# Designing a minibinder against a peptidyl-prolyl cis-trans isomerase

An arginine on a strand of this peptidyl-prolyl cis-trans isomerase marks the binding site, offering a positive charge among hydrophobic side chains and glycine-rich loops. Against it lies a 64-residue minibinder. The structures, and every verdict on whether a mutation strengthens, weakens or preserves binding, come from computation rather than experiment.

Target sequence: MKVATISTNKGDIRLELFADKAPKTVANFEKLASEGFYDGLKFHRVIEDFMIQTGCPNGTGTGGPGYTFEDEFHPELKHSGPGVLSMANAGPNTNGSQFFITHVKTDWLDGKHSVFGQVIGDSQDVVDSIQQGDVMEKVSVTEE

Starting binder: DDDEEDEENMKLADAILKAMQKAEKEGKKELIDKLYDKLKNDVPYGIIGTRTVYEAAEYLKEKQ

Folding the sequences together gives this model.
């Protein structure tokens, strides 16, 4: 099982990554994490009762990794509750580096945003404690 | 000042959505419609800074 650990100033968020069902999206996230791309980036958007968003290299919400890639949808991967890890985008096939983690079910996003992981353990409490401007100090991916 | 315009658009989008969430909790259907119209008139759709907010705003308008 591939597990992402996002170490924040509020604690660690641990996520299972769905490498079998979303291989392209997981590979992109893993590559960026291994390069240190996410280290030091802010949660630039936090909307109560919705989601927390991050992964923008310039901290303003407008940036990405210099490329885009296609959407990757799987019928079993839906925004079905809190703790869903999914890609932000600017429309079809515009995935880059920005992603969000849900506070609540956001199923109106199904088929529009590529789900590629979920929060595991008790770390939803950390997700729910994140405020705008909080920092991802380190992002790593391990096999567990 | 394209960077500043994009950041301002994102902030406006976020503020509108937060106001729509409050209006929805209070049952103010006409205010939800007015706020959605403001979003559509003043904030670009389909950029990475505003897309997810637009999608949430559409959900709030439709669920009335």
């Amino acid at each position: 099982m591939k597990v992402a650990t996002i170490s924040t100033n509020k604690g660690d968020i641990r996520l299972e990554l769905f490498a079998d069902k979303a291989p392209k999206t997981v590979a992109n996230f893993e590559k960026l994490a291994s390069e240190g791309f996410y280290d030091g980036l802010k949660f630039h958007r936090v909307i109560e009762d919705f989601m927390i968003q991050t992964g923008c290299p310039n901290g303003t919400g407008t940036g990405g990794p210099g490329y885009t890639f296609e959407d990757e949808f799987h019928p079993e991967l839906k925004h079905s509750g809190p703790g869903v890890l999914s890609m932000a985008n600017a429309g079809p096939n515009t995935n880059g580096s920005q992603f969000f983690i849900t506070h609540v079910k956001t199923d109106w996003l199904d088929g529009k945003h590529s789900v590629f992981g979920q929060v595991i353990g008790d770390s939803q409490d950390v997700v729910d404690s994140i405020q705008q401007g909080d920092v991802m100090e380190k992002v790593s991916v391990t096999e567990e | 000042d394209d960077d500043e315009e994009d950041e301002e658009n994102m902030k406006l989008a976020d503020a509108i959505l937060k106001a729509m969430q409050k209006a929805e909790k209070e049952g103010k259907k006409e205010l939800i419609d007015k706020l959605y119209d403001k979003l559509k008139n003043d904030v670009p759709y389909g950029i990475i800074g505003t897309r997810t907010v637009y999608e949430a705003a559409e959900y709030l308008k439709e669920k009335q």

The arginine is the target's R45. It forms a salt bridge with D14 on the binder's helix 1 and a hydrogen bond with the backbone of G49, in the binder's loop before helix 3. Helix 3 lies along the target's A90, F50, W108 and H113. Each candidate mutates the best design so far and is compared with it.

## The face of helix 3

Candidate 1, R51D+A56D, is predicted to destabilize the complex severely. Both positions lie on helix 3, where R51 rests against the target's N89, A90 and G91, and A56 against its F50 and W108. The variant has no reliable bound structure. A carboxylate is costly to bury against aromatic rings, which may be part of the problem.

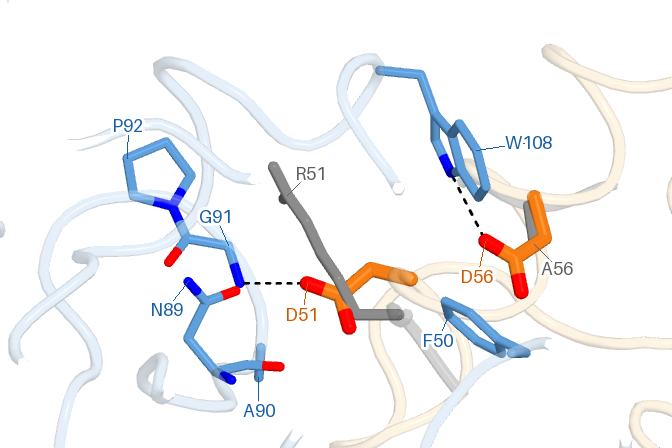
R51D+A56D near the target's F50, N89, A90 and W108, with old side chains gray, new ones orange and target residues blue. Dashes in these pictures mark polar contacts in a single prediction; the text counts only contacts that most of the models share.

With I48V+A56G, predicted binding is reduced. In the binder's loop, I48 touches the target's T62, N89 and Q98, while the shorter valine meets T62 and A90. G56 loses the target's F50 and only grazes W108, and the binder's R51 leaves A90. Both mutations remove a carbon, so looser packing is a plausible cause.

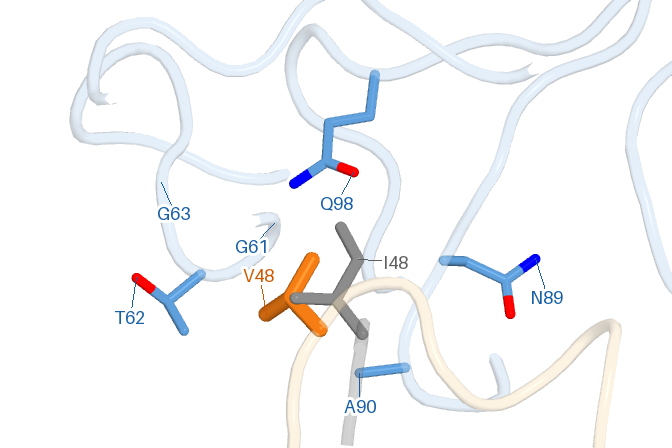
I48V beside the target's T62, N89, A90 and Q98.

D3E+R51Y+Y59H is expected to enhance affinity. On helix 1, E3 brushes the target's T62, where D3 has no lasting contact. Y51 lies on the target's A90 and G91, though not N89, and H59 keeps the helix 3 contact with its W108. The binder's V53 leaves the target's R45. A flat ring may suit the exposed backbone around glycine, but the contacts do not single out a cause. All three mutations are carried forward.

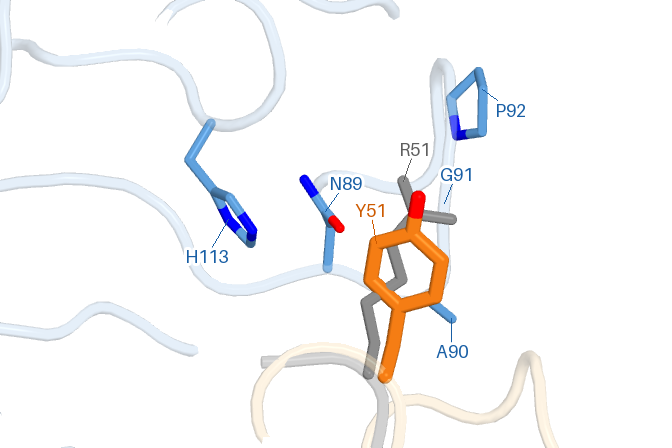
R51Y with the target's N89, A90, G91 and P92.

## Helix 1 and the loop around the target's arginine

Predicted binding falls sharply with L17T+K18R+G49N. Beforehand, L17 on helix 1 covers the target's I47 and F50, K18 leans on that same isoleucine, and G49 bonds to the target's R45. No dependable pose emerges afterwards. Threonine offers less hydrophobic surface than leucine, and asparagine may crowd the glycine's position.

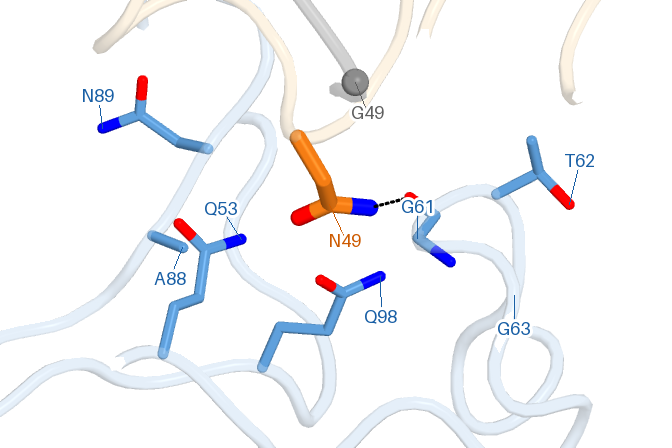
G49N among the target's Q53, G61, A88 and Q98.

E7D+Y51K is predicted to destabilize the complex. Shortening E7 on helix 1 leaves only a faint contact with the target's T60. K51 retains the target's A90 and G91 and adds a hydrogen bond to N89, while the binder's V53 regains the target's R45. These additions apparently do not repay the shorter acid, the lost ring, or both.

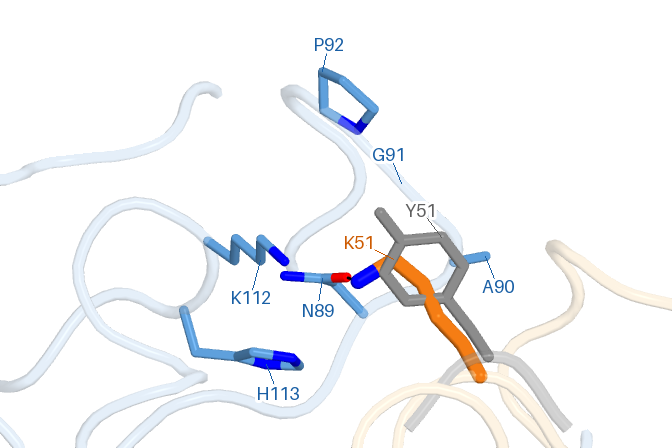
Y51K next to the target's N89, A90 and G91.

For D14W+I48D+Y51L, the expected loss of affinity is large, and the binder cannot be placed with confidence. Tryptophan cannot reproduce the salt bridge from D14 to the target's R45. Aspartate puts a charge where I48 nestles against the target's T62, N89 and Q98, and leucine replaces the ring over its A90 and G91. Any of these could contribute.

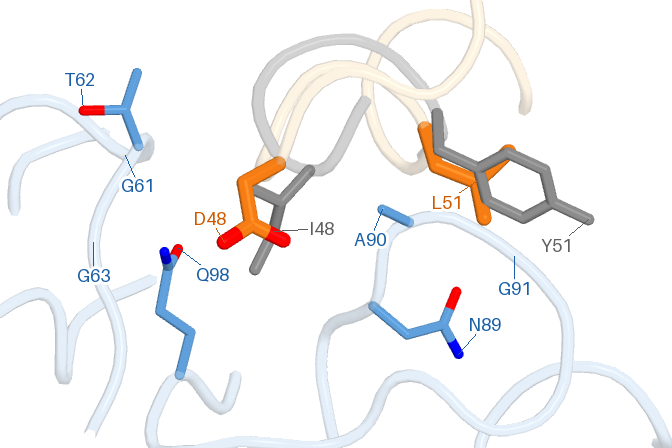
I48D+Y51L near the target's T62, N89, A90 and Q98.

## The target's tryptophan, histidines and loops

M10Q+E55F+H59T greatly reduces predicted binding. M10 on helix 1 touches the target's H44, R45 and T60; glutamine keeps only R45. On helix 3, F55 contacts the target's L109 and K112 but loses the hydrogen bond E55 makes to H113, while T59 stays on W108. The binder's I48 also trades the target's T62 and Q98 for A90. T52 of the binder gains a hydrogen bond to the target's R45 and a contact with L109, seemingly too little to compensate.

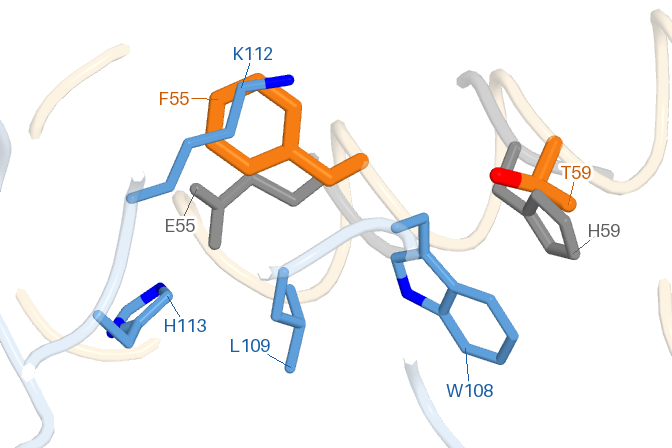
E55F+H59T facing the target's W108, L109, K112 and H113.

M10L+G49S+Y51K is likewise predicted to be strongly destabilizing. L10 exchanges the methionine's partners for the target's G61, and K51 stays on its A90 and G91. S49 keeps the backbone bond and adds hydrogen bonds to the target's H44, R45 and Q53. The contacts do not explain so large a drop, a reminder that extra hydrogen bonds need not mean a better design.

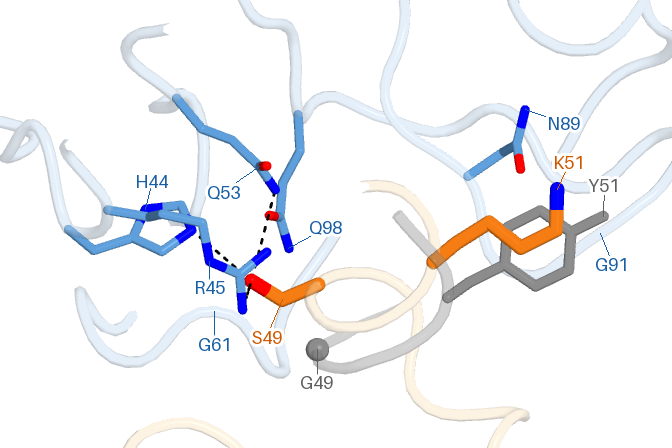
G49S+Y51K with the target's H44, R45, Q53, N89 and G91.

Affinity is expected to drop steeply with E3D+I47M+H59F, and no credible pose is found. The binder's E3 and loop residue I47 only skim the target's T62 and A90, respectively, while H59 sits against its W108. Phenylalanine seems a reasonable neighbor for tryptophan, so these contacts leave the result unexplained.

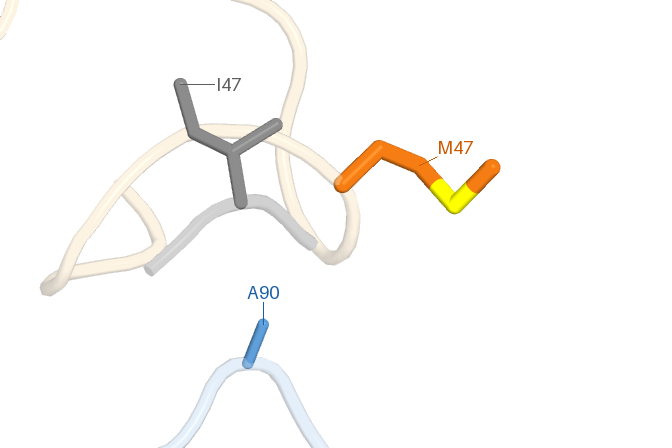
I47M near the target's A90, with the variant laid onto the earlier design's pose.

With G49S+E55L+H59M, predicted binding is heavily reduced. The binding mode becomes uncertain, so only the earlier contacts can guide us: G49 with the target's R45, E55 with its L109 and H113, and H59 with its W108. Leucine cannot hydrogen-bond to histidine through its side chain, and serine adds bulk in the loop; either may matter.

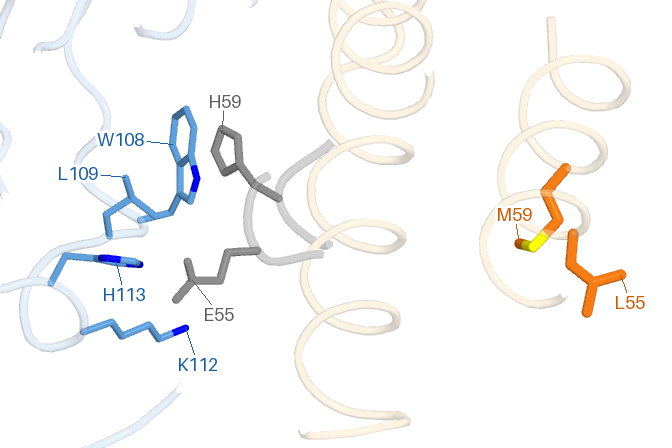
E55L+H59M by the target's W108, L109 and H113, with the variant laid onto the earlier design's pose.

## Helix 1, the loop and the target's threonines

D6A+M10V is predicted to stabilize the complex substantially. On helix 1, A6 keeps the aspartate's contact with the target's T62, without the charge. V10 only lightly touches the target's R45, T60 and T62, where methionine presses on H44, R45 and T60. The binder's I48 shifts from the target's Q98 to A88. Smaller, uncharged side chains may let the helix and loop settle more comfortably, although the two effects cannot be separated. Both mutations are kept.

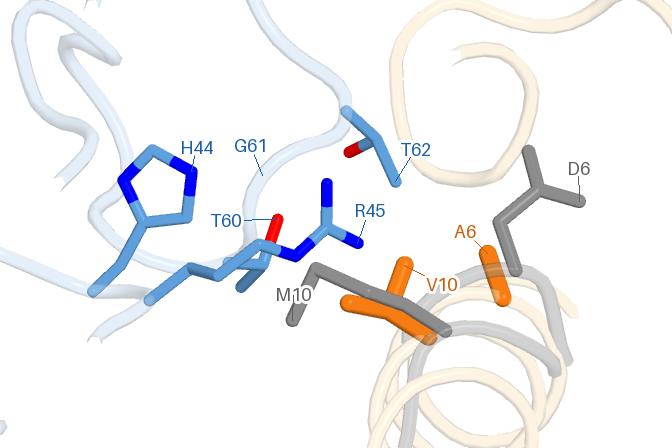
D6A+M10V beside the target's H44, R45, T60 and T62.

V10M+Q21M+I48V lowers the expected affinity. Methionine returns to the target's H44 and T60. Farther along helix 1, M21 touches the target's D49 but gives up the glutamine's hydrogen bond to the backbone of E48. V48 keeps the target's N89 and exchanges T62 and A88 for A90, while the binder's L17 loses the target's I47. The weakening may be spread across several sites.

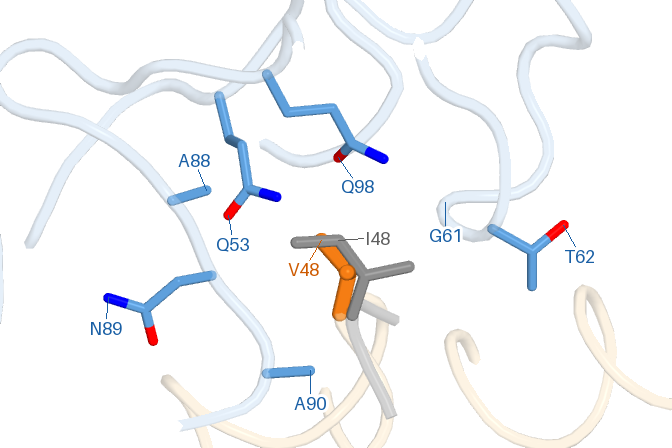
I48V among the target's T62, A88, N89 and A90.

D14E+G49F+E55Q brings a large reduction in predicted binding, with no trustworthy pose. E14 retains the charge that pairs with the target's R45 but lengthens its reach, and Q55 removes the charge beside its H113. G49 now bonds through its backbone to both R45 and G61 of the target, an approach so close that a phenyl ring probably cannot fit.

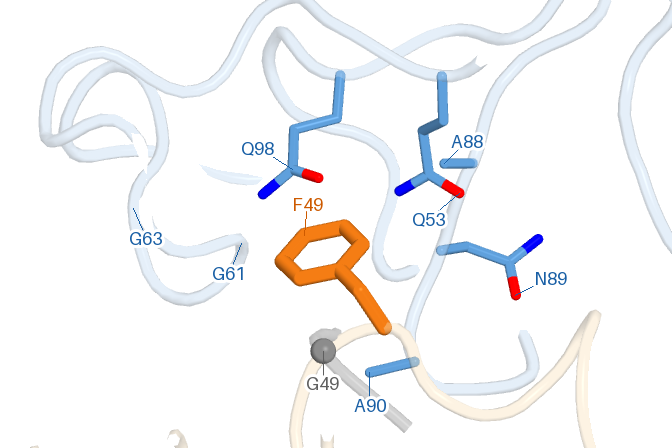
G49F surrounded by the target's Q53, G61, A88 and Q98.

Predicted binding is also reduced by V10M+I48V. M10 again meets the target's H44 and T60, and V48 touches its N89, A90 and Q98 instead of T62, A88 and N89. Q21 is intact here, so a loss does not require Q21M. Whether the longer residue at 10 or the shorter one at 48 matters more remains open.

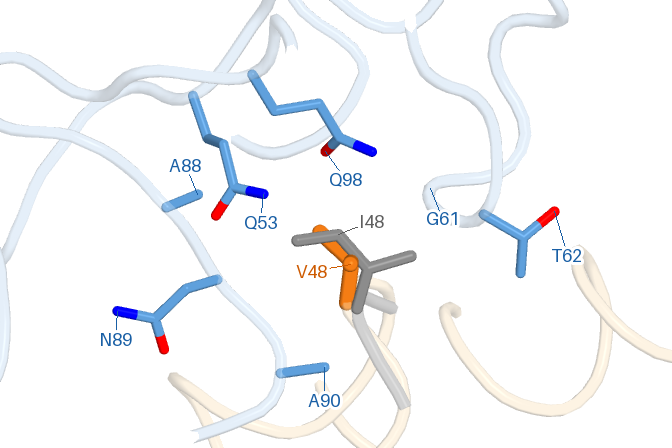
I48V with the target's T62, A88, N89, A90 and Q98.

## Helix 3 and neighboring contacts

Y51R+H59N is predicted to destabilize the complex markedly. R51 keeps the target's A90 and G91 but loses N89, which the tyrosine now touches. N59 remains on the target's W108, and the binder's V53 regains R45. The partners change little, so the loss may reflect how well rings cover these surfaces compared with open-chain polar groups.

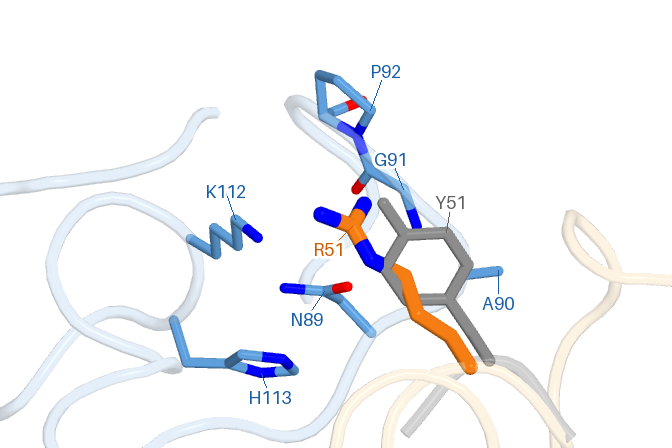
Y51R near the target's N89, A90, G91 and P92.

K18Q+I48M is expected to reduce affinity greatly, and the model no longer settles on a convincing pose. K18 makes only glancing contact with the target's V46, I47 and Q132, whereas I48 is seated against its T62, A88 and N89. Methionine is also hydrophobic, so branching may matter here, though K18Q could share responsibility.

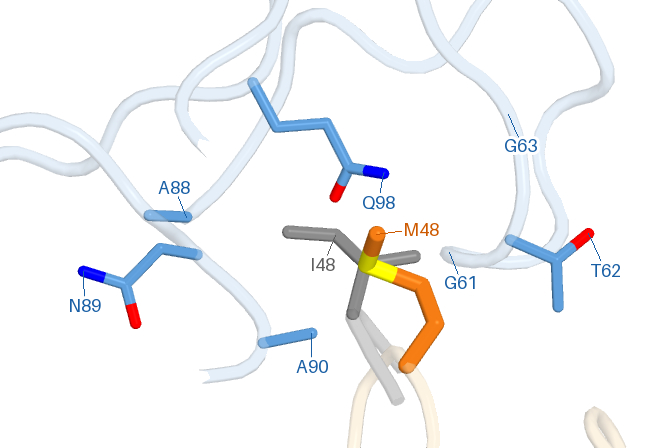
I48M beside the target's T62, A88 and N89.

With K18R+E55R, predicted binding is much weaker. R18 gains hydrogen bonds to the target's Q132 and V46 backbone. R55 bonds to the target's N89 and H113, but brings a positive charge close to its K112. Elsewhere, the binder's I48 moves from the target's A88 to A90, and T52 reaches its F100. Charge repulsion may outweigh the new bonds.

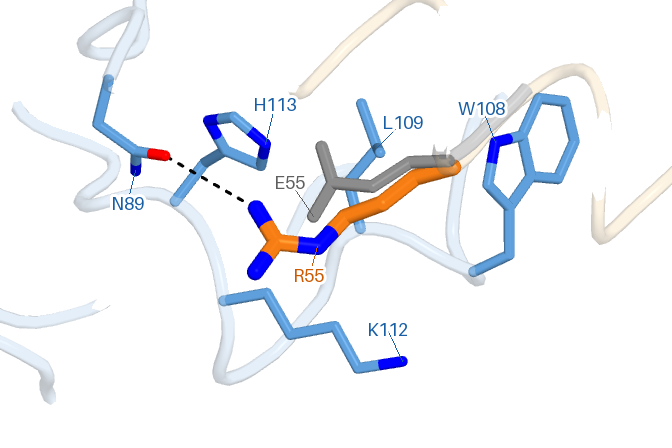
E55R near the target's N89, L109, K112 and H113.

I47E+T52L improves predicted binding. In the loop, E47 skims the target's N89 and A90 just as isoleucine does. On helix 3, T52 touches only the target's F50, whereas L52 reaches F50, M51, F100, L109 and H113. The binder's I48 also recovers the target's Q98. Filling this largely hydrophobic pocket is the likeliest explanation, although T52L is not tested alone. Both mutations are retained.

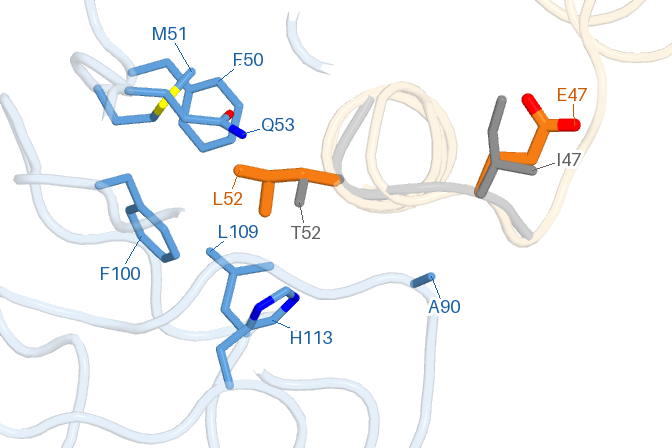
I47E+T52L with the target's F50, M51, A90, F100, L109 and H113.

## What the target wants from a binder

The best design overall carries D3E+D6A+M10V+I47E+R51Y+T52L+Y59H. Its modelled interface is confident, and its predicted binding is far better than that of the starting design.

Final binder: DDEEEAEENVKLADAILKAMQKAEKEGKKELIDKLYDKLKNDVPYGEIGTYLVYEAAEHLKEKQ

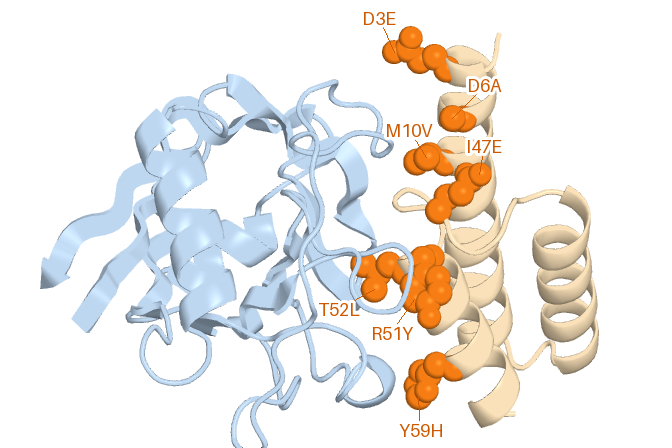
The final complex, with the target pale blue, the binder pale orange and side chains that differ from the start as orange spheres.

Because mutations always come in groups, each positional preference is an inference. On helix 1, the predictions favor small, uncharged residues at 6 and 10 near the target's T60 and T62, aspartate at 14 against its R45, and leucine at 17 over its I47 and F50. The binder's Q21 and K25 supply polar links to the target's E48 backbone and D49.

In the loop, they favor isoleucine at 48 and glycine at 49, since every candidate replacing either has lower predicted affinity. On helix 3, they favor tyrosine at 51 over the target's A90 and G91, leucine at 52 in the pocket lined by its F50, M51 and F100, glutamate at 55 bonding to its H113, alanine at 56 against its F50, and histidine at 59 on its W108.

The predictions argue against adding a side chain at binder position 49, placing acids at 48 or 56, setting a positive charge beside the target's K112, and giving up a snug fit for extra hydrogen bonds.